Client: The target is a bacterial endonuclease NucS domain-containing protein: MNKLESKIRDYLSDNLELIEKGLMLIKKEFPLENSHGAGGSIDILAKDKLGHYVVIEIKRSDQVARAALHELTKYTALLRSTKGIRRENIRTILLSTTWHELRVPFQEYCRVCEVPSEGFLMAVSEA

The starting nanobody, numbered sequentially along its chain, is: QVQLVESGGGLVQAGGSLRLSCAASRSDVYIPEMGWYRQAPGKQRELVADIKRDGSTKYADSVKGRFTIARDNAKNTAYLQMNSLKPEDTAVYYCNALAGDIVQPLLWGQGTQVTVSS

Predicted starting complex, target first:
């Protein structure tokens, strides 16, 4: 469970071109401070060819869709507030091994969110 | 880099038929899954039909026996044959697909309107 998501994170960090050509890794498990309590860490923070910061989150199998989408919103806000990164220079990617219950909530999230977002399925051989 | 283009929507009387097509912009990309969702005004998108590359299908209960999904793997094109249309089938129909091998972007088409008049 958590081991699979860690393996996916490690593999993708070394193979970002599978997601998008020209992505450059900034850091795996990028820490974000929160002045009001527990922070968090972005699974993969990358930078694209145009200089945009790309937040890549891997949905855990034990995580409901709403919680995963909330993390994207939280990390976007924290990048803006703690690192001074402008909204126009941030985009997010949500990656999951399953999409059947995520497709509709994610589509709605993308319609209303303040930054561009894309979804990807990570195919795993043993499911 | 891969786009989905829907066609075949329109206005039809109840009891009529329409055939929707969804063509991927590239035929050389692996697309393990293609499907149709629909969204009526004020409602959330709902699954209509889905087809995997091996031909296996899934249908919403509300359309079973009336709608048929098929695909042409060589053209990366899915077809939705909609028979015995009812006014409650009125919606924007969206094509959806997963494309690629190990890392598969989730793709939505722009939608095509289907209106069924009584």
């Amino acid at each position: 469970m958590n081991k699979l998501e860690s393996k996916i994170r490690d593999y993708l960090s070394d193979n970002l071109e599978l997601i998008e050509k020209g992505l450059m890794l900034i850091k795996k498990e990028f820490p974000l401070e929160n002045s009001h309590g527990a922070g968090g860490s972005i699974d993969i923070l990358a930078k694209d060819k145009l200089g945009h910061y790309v937040v890549i989150e891997i949905k855990r199998s034990d995580q409901v869709a709403r919680a995963a989408l909330h993390e994207l919103t939280k990390y976007t806000a924290l990048l803006r507030s703690t690192k001074g990164i402008r909204r126009e220079n941030i985009r997010t990617i949500l990656l999951s091994t399953t999409w059947h219950e995520l497709r509709v909530p994610f589509q709605e999230y993308c319609r209303v969110c303040e930054v561009p977002s894309e979804g990807f399925l990570m195919a795993v051989s043993e499911a | 880099q891969v786009q989905l283009v829907e066609s075949g929507g329109g206005l039809v009387q109840a009891g009529g038929s329409l055939r929707l097509s969804c063509a991927a912009s590239r035929s050389d990309v692996y697309i393990p899954e293609m499907g149709w969702y629909r969204q009526a005004p004020g409602k959330q998108r709902e699954l209509v039909a889905d087809i995997k590359r091996d031909g296996s299908t899934k249908y919403a209960d509300s359309v079973k026996g009336r709608f048929t999904i098929a695909r042409d793997n060589a053209k990366n094109t899915a077809y939705l044959q909609m028979n015995s249309l009812k006014p409650e089938d009125t919606a924007v129909y969206y094509c959806n697909a997963l494309a690629g091998d190990i890392v598969q972007p989730l793709l939505w088409g722009q939608g095509t309107q289907v209106t069924v008049s009584s």

Consultant: Every structure described here, and every gain, loss or tie, is a computational estimate rather than a measurement.

Client: Verdict on I102T+V103I?

Consultant: Detrimental, by prediction. In the binder's CDR3 loop, Thr102 keeps isoleucine's contact with target Met122 and backbone hydrogen bond to Ala123. Binder Val103 sits against the target's hydrophobic Leu18, Ile19 and Phe120; isoleucine also reaches Leu12, Leu95 and Met122. These contacts don't explain the loss. The starting design remains our reference, the best so far.

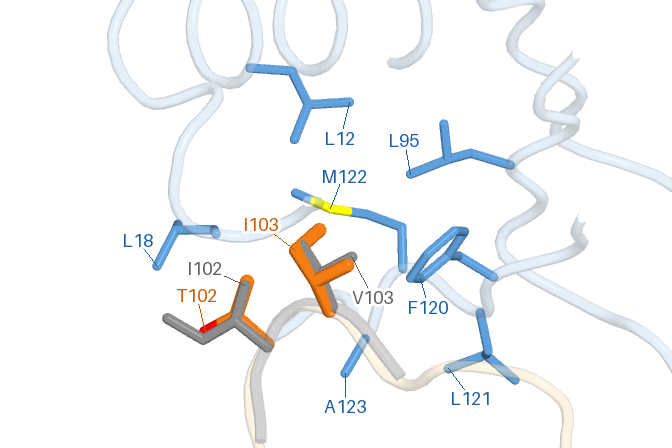
I102T+V103I near target Leu18, Phe120 and Met122, with old side chains gray, new ones orange and target residues blue. Each close-up shows one of several predicted models, with close polar atoms joined by dashes; only those that persist from model to model count as bonds in the text.

Client: Give me a call on I102F+V103W: keep, cut, or indifferent?

Consultant: Cut; predicted binding worsens sharply. No reliable bound arrangement emerges. Two aromatics may be too bulky where the smaller residues fit against target Met122 and Phe120.

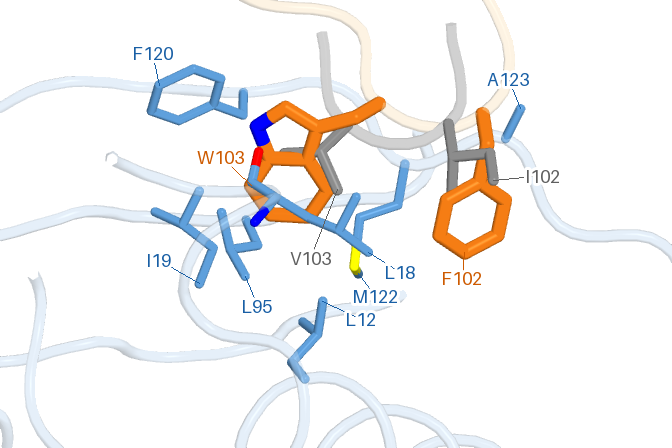
I102F+V103W near target Leu18, Phe120 and Met122.

Client: Would L98F+Q104S outcompete the reference for the target?

Consultant: Yes, plausibly, on the predictions. In CDR3, Phe98 keeps leucine's contact with target Leu121 and adds Trp99, a natural partner for an aromatic ring. Binder Ser104 retains the backbone hydrogen bond to Leu121 but loses glutamine's packing there. Binder Leu106 also trades target Arg103 for Phe106. I suspect the ring helps, though it isn't tested alone. This becomes the reference.

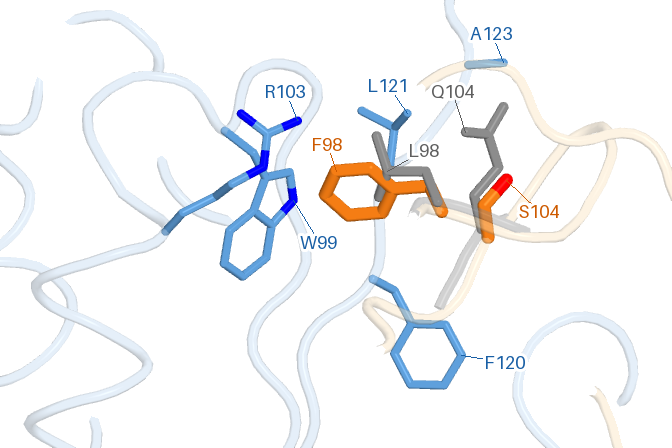
L98F+Q104S near target Trp99, Arg103 and Leu121.

Client: Is P32I+K58L+F98M a stronger binder than the reference?

Consultant: No, it is predicted to be much weaker, and its placement is uncertain. In the reference, CDR1's Pro32 grazes target Leu121, and CDR2's Lys58 hydrogen-bonds to target His100. Leucine cannot make that side-chain bond, and methionine removes the ring beside target Trp99, but I can't apportion blame.

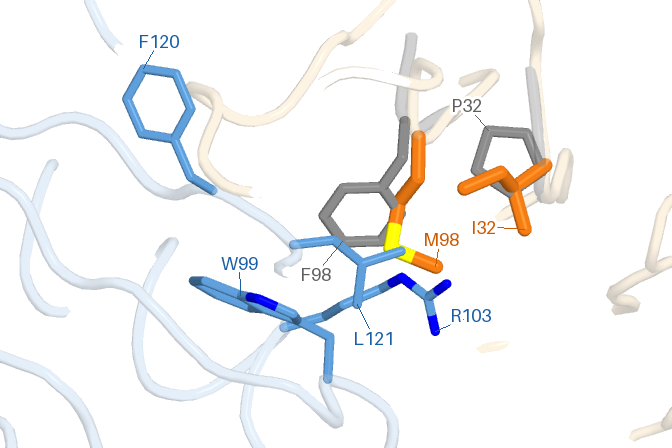
P32I and F98M, laid onto the reference's pose, near target Trp99 and Leu121.

Client: If F98V+L106Y were made, would you call the result stronger or weaker?

Consultant: Far weaker, as modelled, with no dependable docking. Valine probably cannot span target Trp99 and Leu121 as phenylalanine does. Tyrosine may crowd the spot where CDR3's Leu106 rests against target Trp99, Phe106 and Gly119.

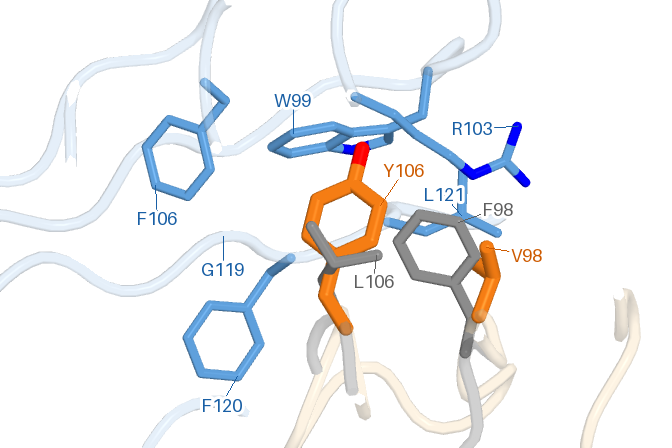
F98V+L106Y, laid onto the reference's pose, near target Trp99, Phe106 and Leu121.

Client: Verdict on I102L+V103T?

Consultant: Computed to be detrimental. Binder Leu102 keeps isoleucine's contacts and adds packing against target Tyr11, Leu18 and Ala123. Binder Thr103 hydrogen-bonds to the backbone of target Leu18 but loses Ile19 and Phe120. Threonine is about valine's size, so its polarity may be what suits this greasy patch poorly.

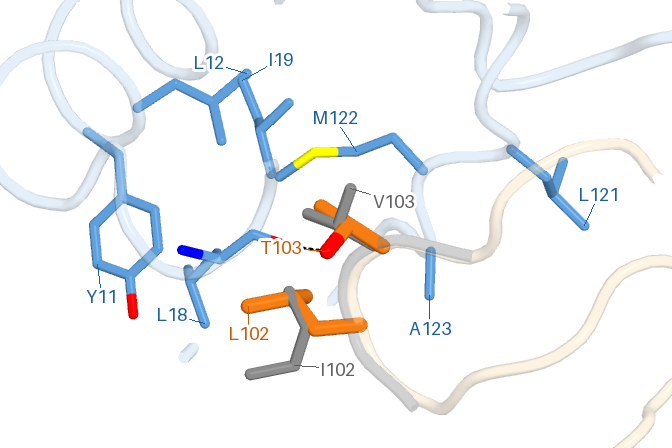
I102L+V103T near target Tyr11, Leu18 and Ile19.

Client: Your call on D101G+I102L+S104Q: keep, cut, or indifferent?

Consultant: Keep; predicted binding improves. Binder Leu102, now with valine beside it, adds target Tyr11 to its Met122 contact. Restoring binder Gln104 recovers packing on target Leu121. CDR3's Gly101 only brushes target Ala123, as aspartate did. The added packing may explain the gain, and all three replacements enter the reference.

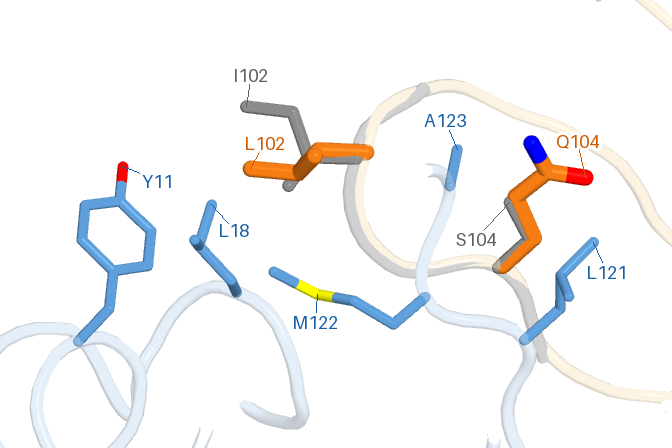
I102L and S104Q near target Tyr11, Leu121 and Met122.

Client: Would K58G+L102D outcompete the reference?

Consultant: Plausibly not; the predictions have them evenly matched. Binder Lys58 only skims target His100 in this reference, and glycine makes no lasting contact. Binder Asp102 gives up target Tyr11 and Met122 but holds the backbone bond to Ala123, suggesting that leucine's packing is dispensable. The reference stands.

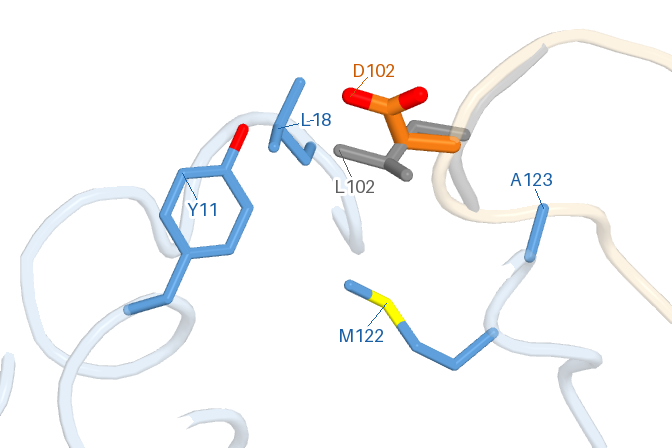
L102D near target Tyr11, Met122 and Ala123.

Client: Is V103H+L106M a stronger binder than the reference?

Consultant: No, the computed binding is far weaker, without a trustworthy bound structure. Histidine brings a polar ring to valine's place against target Leu18, Ile19 and Phe120. That seems likelier to hurt than swapping binder Leu106 for the similarly hydrophobic methionine, but the two aren't separated.

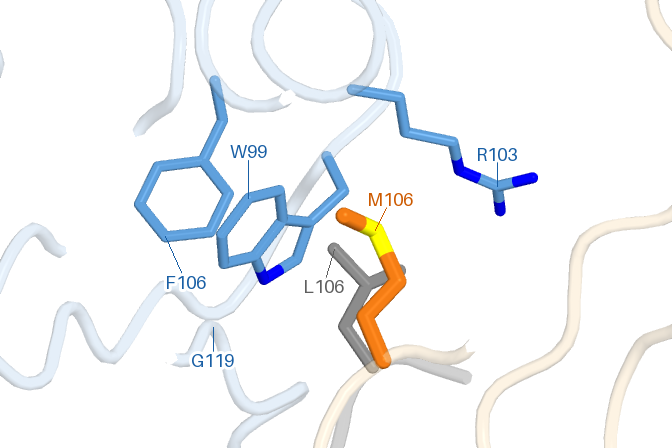
L106M near target Trp99, Phe106 and Gly119.

Client: If K58A+V103W were made, stronger or weaker?

Consultant: Much weaker, I expect from the modelling, which finds no convincing placement. Binder Lys58 has little contact to lose, and glycine was tolerated there. That points to tryptophan, probably too large for valine's niche beside target Leu18 and Phe120.

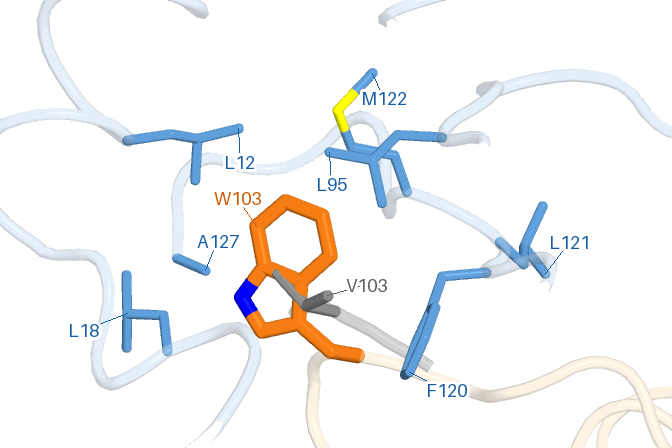
V103W near target Leu12, Leu18 and Phe120.

Client: Verdict on N96Q+F98W?

Consultant: Strongly detrimental in the prediction. CDR3's Gln96 keeps asparagine's hydrogen bond to target Arg103. Binder Trp98 retains target Trp99 and Leu121 and adds Arg103, while framework Tyr37 loses its packing on that arginine. Two larger side chains might crowd it, but the contacts hardly account for so large a drop.

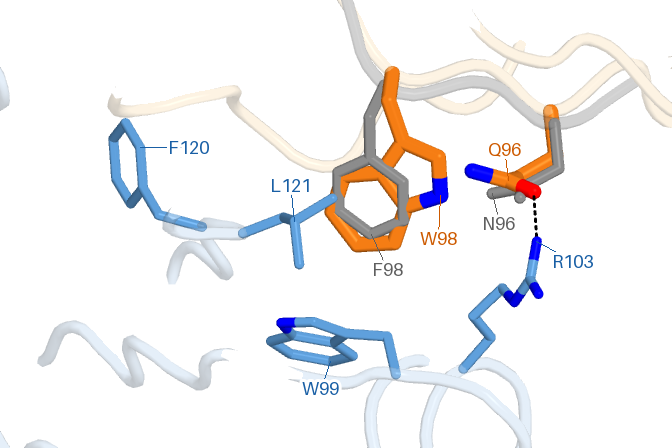
N96Q+F98W near target Trp99, Arg103 and Leu121.

Client: Keep, cut, or indifferent on K58N+P105K?

Consultant: Keep; modelled binding improves. CDR3's Lys105 preserves proline's packing on target Phe120 and adds a salt bridge to Glu118. Lysine suits this spot, with a hydrocarbon stem for the ring and a positive tip for the acid. Binder Asn58 loses the faint touch on target His100, so the bridge is the likelier cause. This candidate is the new reference.

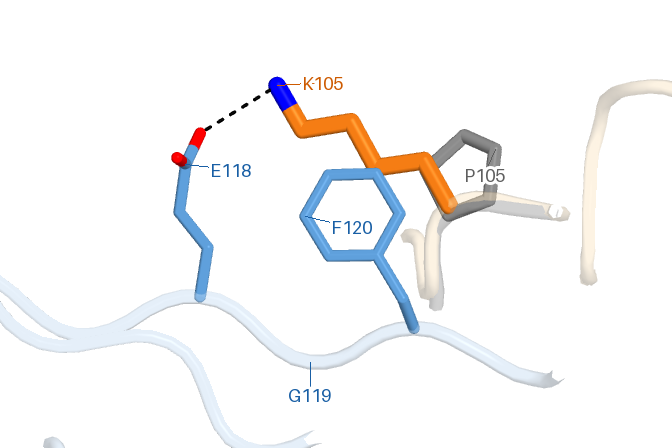
P105K near target Glu118, Gly119 and Phe120.

Client: Would F98Y+L102G+K105S outcompete the reference?

Consultant: No, it is predicted to lose badly, and no credible complex forms. Serine forfeits the salt bridge to target Glu118, glycine may loosen CDR3 beside target Met122, and tyrosine adds a hydroxyl where binder Phe98 meets target Trp99, Arg103 and Leu121. Any of these could contribute.

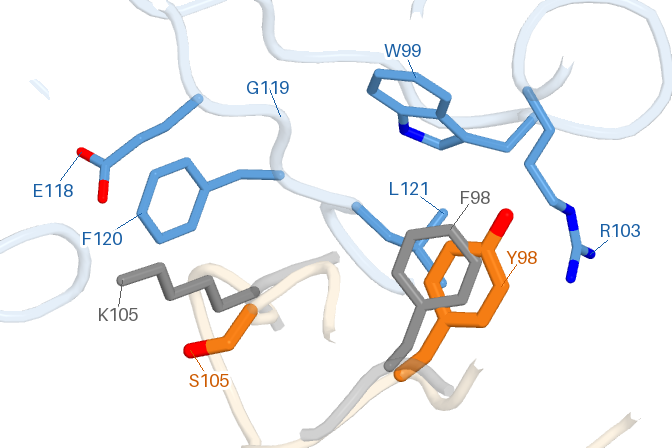
F98Y and K105S, laid onto the reference's pose, near target Trp99, Glu118 and Leu121.

Client: Is L102R+K105R a stronger binder than the reference?

Consultant: No, they are computed to be equivalent. Binder Arg105 maintains the bridge to target Glu118 and the packing on Phe120, so either positive residue seems to serve. Binder Arg102 loses target Tyr11 but keeps Met122 and the backbone bond to Ala123. The reference stays.

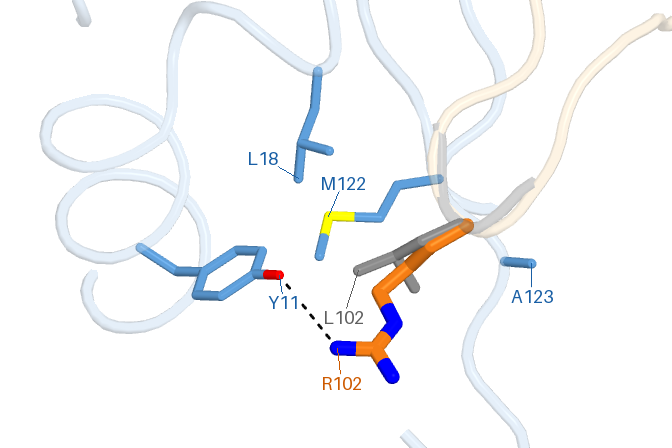
L102R near target Tyr11, Met122 and Ala123.

Client: If V103I+L106E were made, would you call it stronger or weaker?

Consultant: Neither; predicted binding is comparable. Binder Ile103 adds target Leu12 and Met122 to valine's contacts. Binder Glu106 keeps the backbone bond to target Gly119 but loses Trp99 and Phe106, and the salt bridge from CDR1's Glu33 to target Arg103 disappears. Gains and losses may cancel, although isoleucine brought no improvement when paired with Thr102 either. Neither replacement is carried forward.

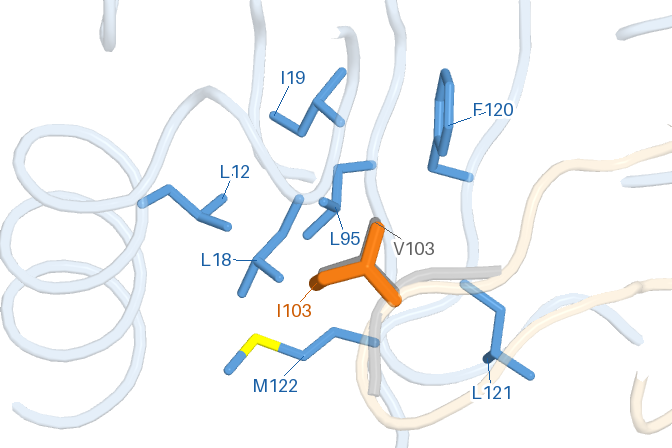
V103I near target Leu12, Leu18, Phe120 and Met122.

Client: Which design is best overall?

Consultant: The one carrying K58N+L98F+D101G+I102L+P105K. It is predicted to bind far better than the start, with a confidently modelled interface. Its sequence is: QVQLVESGGGLVQAGGSLRLSCAASRSDVYIPEMGWYRQAPGKQRELVADIKRDGSTNYADSVKGRFTIARDNAKNTAYLQMNSLKPEDTAVYYCNAFAGGLVQKLLWGQGTQVTVSS

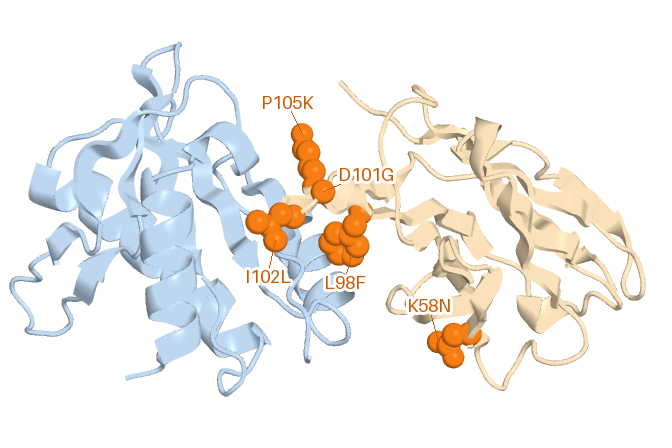
The whole final complex, with the target pale blue, the binder pale orange and side chains that differ from the start as orange spheres.

Client: What does this target want from a binder?

Consultant: The predictions favor a CDR3 lying along the target's strand, with backbone hydrogen bonds from binder positions 102, 104 and 106 to target Ala123, Leu121 and Gly119.

On that frame, they favor phenylalanine at binder 98 against target Trp99 and Leu121, compact hydrophobic valine at 103 against Leu18, Ile19 and Phe120, and lysine or arginine at 105 for Glu118. Binder Gln104 packs on target Leu121, and binder Leu106 on target Trp99 and Phe106. Binder 102 is more forgiving, with leucine, aspartate and arginine appearing in comparable designs, and 58 seems to matter little in the later ones.

Beyond the strand, the best design holds target Arg103 with binder Glu33, Tyr37 and Asn96, while framework Arg45 and Trp108 rest on the same helix at Gln107.

The predictions argue against bulky or polar residues at binder 103 and against replacing Phe98, though every candidate combined replacements, so individual effects are inferred. They also warn that additional contacts alone need not make a better design.